Scientist: The target is the 4-fold beta flower protein from the Burkholderia cepacia complex: MLALYQKNGAVYAWLDETSGRILDLRGKNLAFVDGDSVYGWNGRHIGWWQDGHIRDQNGAVAMFTDAASNLGVVAPVKAVRPVQPIKSIAPIRPVKSVKPIRPVRQLSWAAKMPF

The starting design is a 94-residue helical minibinder: SLRRIRLRIRQLRTIIRQFRKEVRELRRTRSPRIRREIRRNLREALKNMTEKSAELLRAIREYIRKNGATDEARSLRDQLIEIRKELAKLAKLQ

The predicted pose of the binder on its target:
Amino acid sequence: MLALYQKNGAVYAWLDETSGRILDLRGKNLAFVDGDSVYGWNGRHIGWWQDGHIRDQNGAVAMFTDAASNLGVVAPVKAVRPVQPIKSIAPIRPVKSVKPIRPVRQLSWAAKMPF
Amino acid sequence: SLRRIRLRIRQLRTIIRQFRKEVRELRRTRSPRIRREIRRNLREALKNMTEKSAELLRAIREYIRKNGATDEARSLRDQLIEIRKELAKLAKLQ
Repeated sequence: MLALYQKNGAVYAWLDETSGRILDLRGKNLAFVDGDSVYGWNGRHIGWWQDGHIRDQNGAVAMFTDAASNLGVVAPVKAVRPVQPIKSIAPIRPVKSVKPIRPVRQLSWAAKMPF
Repeated sequence: SLRRIRLRIRQLRTIIRQFRKEVRELRRTRSPRIRREIRRNLREALKNMTEKSAELLRAIREYIRKNGATDEARSLRDQLIEIRKELAKLAKLQ
């Protein structure tokens, strides 16, 4: 799985590229990626996925992978990665909400995590 | 470390409990689409648990080789062997 790093350089979550699931450090299901978007398991649109990173609904950077580009912020020194978790069983995919209008990219970090 | 292996064993047991719950839910679910998705998710979970339990069994055996077979290390090894037997049984339920 790919590490999702936060502003302070610590791993916040894991992206399972095969399923598109986003998992916490214990392997619990947090969210999932579908196309250019990030959804909660309740089906709500909660963020944007592009260029190897996640942006919030304001267009600010929430978290990034090693493959990230076009962040527009200075990437932190990455902390040591924790051991990858054992993945929990995938939930049933929800009906997804209607996507909002994509925001203009911000050159800033998200004020809070979208999930 | 043995602490990490112990934690991973607890995580495997938690997922096995969820697996058994999802097998019961599969029996109660009528929608063919939802039934297919549950089956797919259970197959992936079983594959993941089988791979991770094998990794942990190799790790505990390497620990024993380097450090000797302490009581805790033997206990964790035996628990992993039992988990792998249980996973083989679960593979037959679906």

Where does it sit?

Colleague: On a loop of the target, mainly from Gln84 to Arg93. All the structures and outcomes here are computed, with binding predicted from modelled interfaces rather than measured.

The binder's Arg8, Leu12, Ile15 and Lys52 lie against target Ile86. Its Ile15, Gln18, Phe19 and Ala45 surround target Ile89, and its Glu37 and Ile38 meet target Ile92. Binder Arg8, Asn41 and Glu37 hydrogen-bond to the target backbone at Gln84, Ala90 and Arg93 respectively, and binder Glu44 forms a salt bridge with target Lys87.

Scientist: Take that as the working design, and compare each mutant with whichever design holds that place. Is the binder weaker or stronger with Ala45Tyr, in helix 2?

Colleague: Much weaker, by prediction. Alanine sits against target Ile89, while the tyrosine mutant has no reliable docking arrangement. There is probably room for a methyl group here but not a phenol ring.

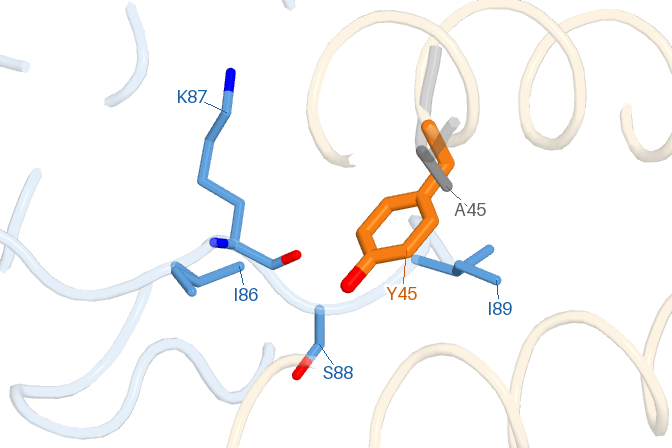
Ala45Tyr beside target Ile86 to Ile89, with the old side chain gray, the new one orange and the target's residues blue. In every panel, a dashed line is a polar contact in that particular model; the discussion ignores those that don't recur across predictions.

Scientist: Is binding preserved with Arg8Leu, in helix 1?

Colleague: No, it's predicted to fall sharply. Arginine touches target Ile86 and hydrogen-bonds to the backbone of Gln84. Leucine's side chain cannot make that bond, and the binder docks differently, with Leu8 against target Val98. The bond may help hold the loop in register.

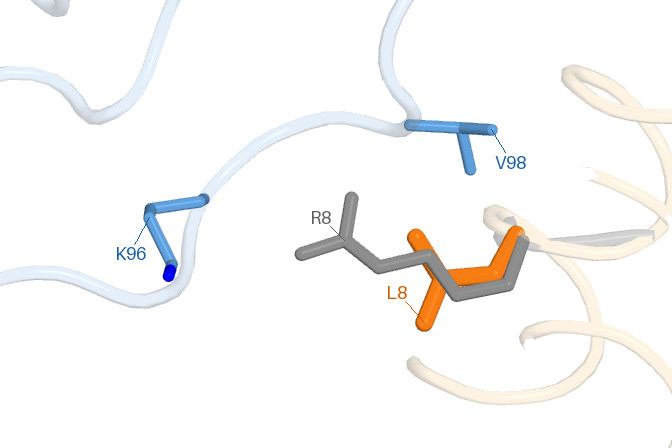
Arg8Leu near target Lys96 and Val98, with the old binder laid onto the new pose.

Scientist: Would you label Asn48Trp, in helix 2, a gain, a loss or neutral?

Colleague: A large predicted loss. Asparagine only grazes target Ile86 and Lys87, and with tryptophan no convincing complex emerges. The double ring may be too big for the gap.

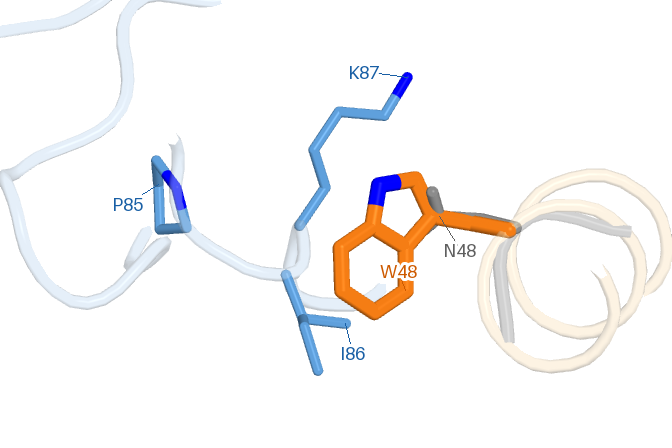
Asn48Trp laid onto the earlier pose, near target Pro85, Ile86 and Lys87.

Scientist: Weaker or stronger with Ile15Glu, in helix 1?

Colleague: Far weaker in the prediction. Isoleucine contacts both Ile86 and Ile89 of the target, whereas the glutamate mutant finds no dependable placement. Burying a charge between two hydrophobic side chains is likely to be costly.

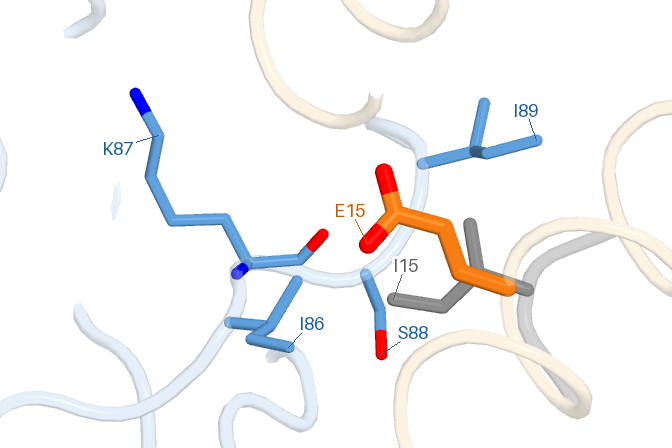
Ile15Glu laid onto the earlier pose, beside target Ile86 to Ile89.

Scientist: Does binding survive Asn41Tyr, in helix 2?

Colleague: No, predicted binding is greatly reduced. Asparagine rests on target Ala90 and hydrogen-bonds to its backbone. With tyrosine, the binder's position becomes uncertain. A short amide suits an exposed backbone, and a long ring probably can't reproduce that geometry.

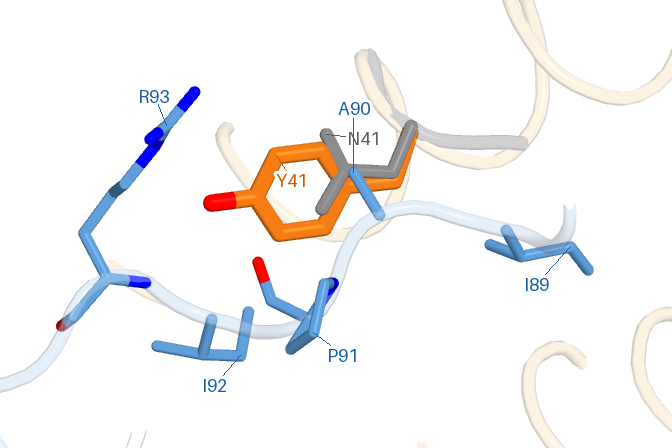
Asn41Tyr laid onto the earlier pose, beside target Ile89 to Arg93.

Scientist: Gain, loss or neutral for Gln18Ile, in helix 1?

Colleague: A heavy computed loss. Glutamine lies against target Ile89, so a hydrophobic replacement sounds reasonable, yet no trustworthy pose results. Perhaps this position needs a polar tip, or a chain that doesn't branch near the backbone.

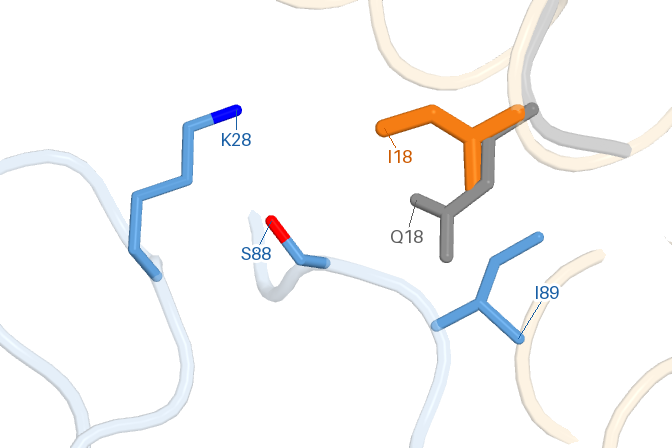
Gln18Ile laid onto the earlier pose, near target Lys28, Ser88 and Ile89.

Scientist: And Gln18Leu, weaker or stronger?

Colleague: Much weaker again, as modelled, with no secure pose to replace glutamine's contact with target Ile89. Leucine branches farther out, so isoleucine's branch point can't be the whole explanation. Both results fit a preference for a slender side chain with a polar end.

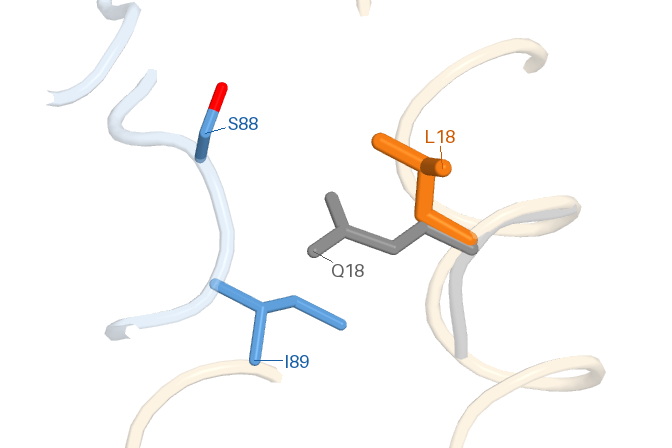
Gln18Leu laid onto the earlier pose, near target Ser88 and Ile89.

Scientist: Is binding retained with Gln11Tyr, in helix 1?

Colleague: No, it's expected to drop steeply. Glutamine just brushes target Arg26 and Ile86, and the tyrosine mutant can't be placed with confidence. Such light contacts don't explain so large an effect, though crowding is possible.

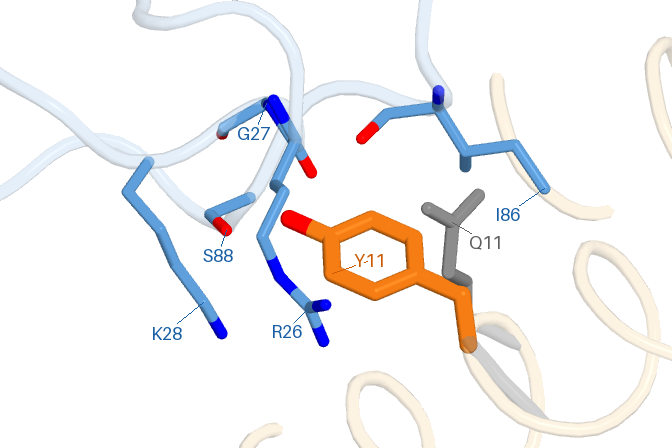
Gln11Tyr laid onto the earlier pose, near target Arg26, Gly27, Lys28, Ile86 and Ser88.

Scientist: How would you label Ile15Trp: gain, loss or neutral?

Colleague: Neutral, by prediction. Where isoleucine touches target Ile86 and Ile89, tryptophan lies against Gly27, Ile86, Lys87 and Ser88 and hydrogen-bonds to the backbone of Ile86. Binder Gln11 also gains a bond to that backbone. These additions may merely offset the lost contact with target Ile89. The working design keeps Ile15.

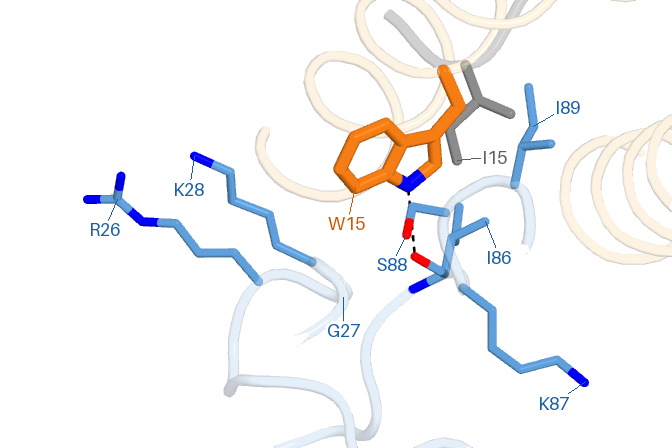
Ile15Trp among target Arg26 to Lys28 and Ile86 to Ile89.

Scientist: Weaker or stronger with Asn48His?

Colleague: Stronger, in the prediction. Asparagine hardly reaches target Ile86 and Lys87, but histidine settles against both and hydrogen-bonds to the backbone of Lys87. Its single polar ring seems large enough to close the gap without the bulk of tryptophan. His48 enters the working design.

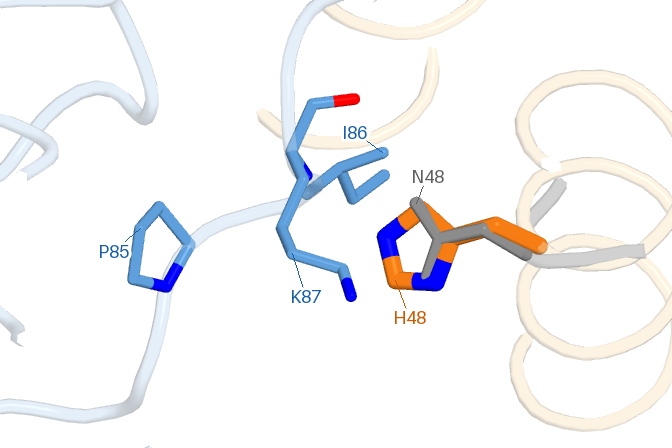
Asn48His beside target Pro85, Ile86 and Lys87.

Scientist: Is binding preserved when we add Ile38Val, in helix 2?

Colleague: Preserved and improved, as computed. Valine keeps isoleucine's contact with target Ile92, and binder Glu22 and Leu42 now reach target Ile89. Removing one carbon may let the loop nestle closer to the helices. The working design now carries Val38 as well as His48.

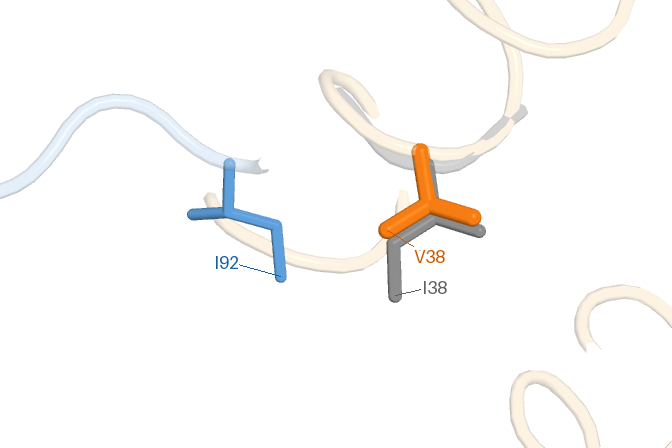
Ile38Val beside target Ile92.

Scientist: Is Phe19Lys, in helix 1, a gain, a loss or neutral?

Colleague: A large predicted loss. Phenylalanine presses against target Ile89, and lysine leaves the binder without a well-defined pose. A flexible, charged chain is probably a poor substitute for a broad hydrophobic face.

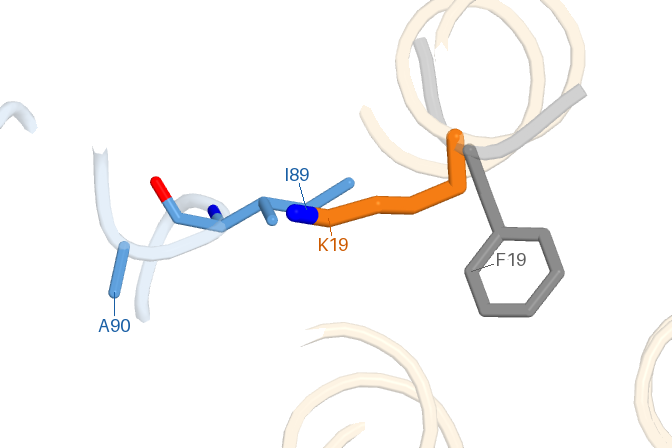
Phe19Lys laid onto the earlier pose, near target Ile89 and Ala90.

Scientist: Weaker or stronger with Glu86Gln, in the binder's helix 3?

Colleague: Neither, by prediction. There is no lasting contact with the target before or after the edit, which may be why removing the charge matters so little. The working design stays as it is.

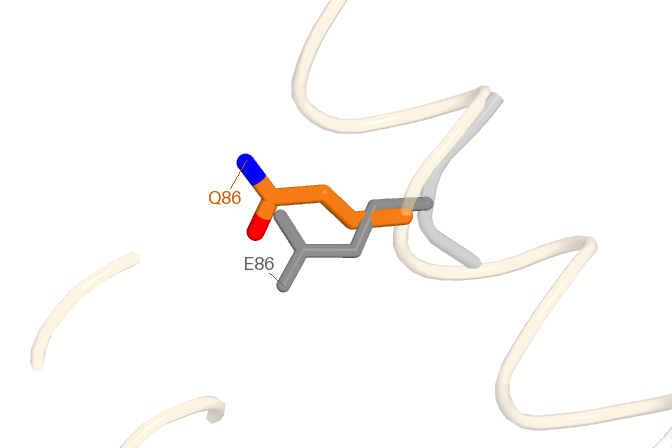
Glu86Gln in the binder, with no target residue close enough to be drawn.

Scientist: Does binding hold up with Phe19Leu?

Colleague: No, modelled binding falls a long way. Leucine still touches target Ile89, as phenylalanine does, but binder Ile15 and Gln18 lose their contacts with it, and binder Arg4 loses one with target Val83. Taken with the lysine result, this suggests that hydrophobicity is not enough, and that the ring's size and shape seat the loop for its neighbours.

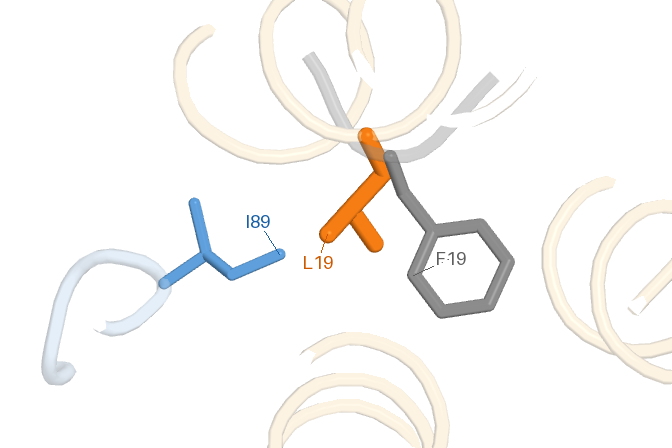
Phe19Leu beside target Ile89.

Scientist: Gain, loss or neutral for Ile15Met?

Colleague: A large loss, as predicted. In the working design, isoleucine touches target Ile86, Ser88 and Ile89. With methionine the binder shifts, and this position faces target Ile92, Arg93 and Pro94 instead. Isoleucine and tryptophan offer firmly shaped hydrophobic surfaces, while methionine and glutamate are flexible, so a defined shape may be what holds the loop here.

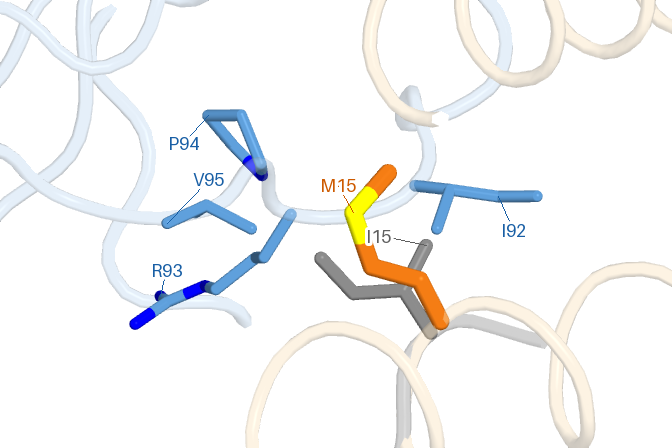
Ile15Met near target Ile92 to Val95, with the old binder laid onto the new pose.

Scientist: Weaker or stronger with Arg4Glu, at the start of helix 1?

Colleague: Neither, in the prediction. Arginine leans on target Val83 and glutamate scarcely touches it, while binder Arg8 gains a hydrogen bond to that valine's backbone. The changes may cancel, or this edge may contribute little. The working design retains Arg4.

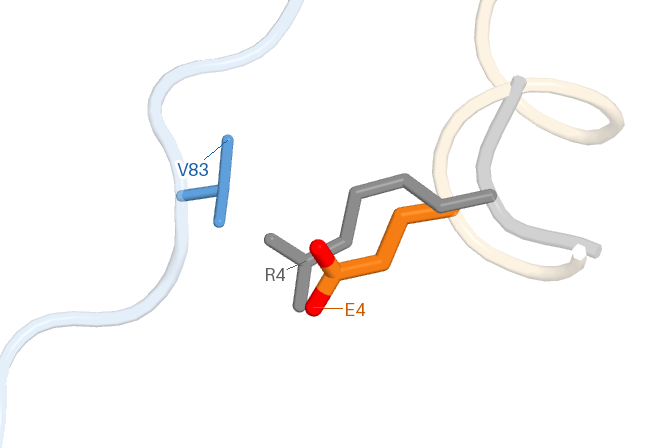
Arg4Glu beside target Val83.

Scientist: Is binding preserved with Thr14Arg, in helix 1?

Colleague: Yes, it's predicted to be essentially preserved. Threonine has no consistent target contact. Arginine hydrogen-bonds to target Ser88 and the backbone of Arg26, and lies against Lys28, while binder Gln11 gains a bond to the backbone of target Ile86. Ordering a long, positive side chain near other positive residues may cost as much as those contacts return. The edit isn't carried forward.

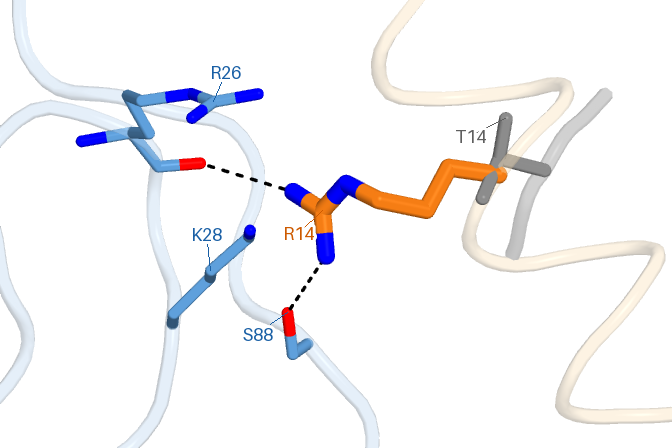
Thr14Arg near target Arg26, Lys28 and Ser88.

Scientist: Which design comes out best overall?

Colleague: The one with Asn48His and Ile38Val. It has a confidently modelled interface and is predicted to bind far better than the starting design. Its sequence is: SLRRIRLRIRQLRTIIRQFRKEVRELRRTRSPRIRREVRRNLREALKHMTEKSAELLRAIREYIRKNGATDEARSLRDQLIEIRKELAKLAKLQ

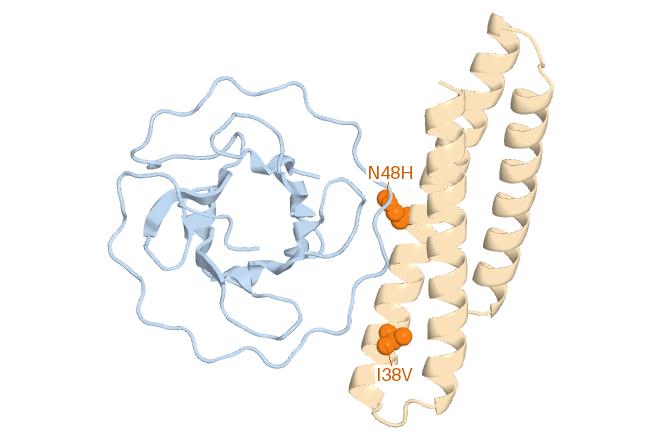
The whole final complex, with the target pale blue, the binder pale orange and the side chains that differ from the start as orange spheres.

Scientist: So what does this target want from a binder?

Colleague: The predictions favor a close fit around three isoleucines in its loop, together with hydrogen bonds to the loop's backbone. Target Ile86 is held by binder Arg8, Leu12, Ile15, His48 and Lys52. Target Ile89 is enclosed by binder Ile15, Gln18, Phe19, Glu22, Leu42 and Ala45, and target Ile92 meets binder Glu37 and Val38.

For that packing, the predictions favor a firmly shaped hydrophobic residue at binder position 15, an aromatic ring at 19, a slender polar chain at 18, a very small residue at 45, and valine over isoleucine at 38. For the backbone bonds, they favor polar side chains of the right reach: Arg8, Asn41 and His48, alongside Glu37, which is untested.

They argue against tyrosine at binder positions 11, 41 and 45, tryptophan at 48, charged residues at 15 and 19, and leucine at 8. Even mild-looking substitutions, such as methionine at 15 or leucine at 18 or 19, fare badly. The edits at 4, 14 and 86 make little predicted difference, and extra contacts alone don't ensure a gain.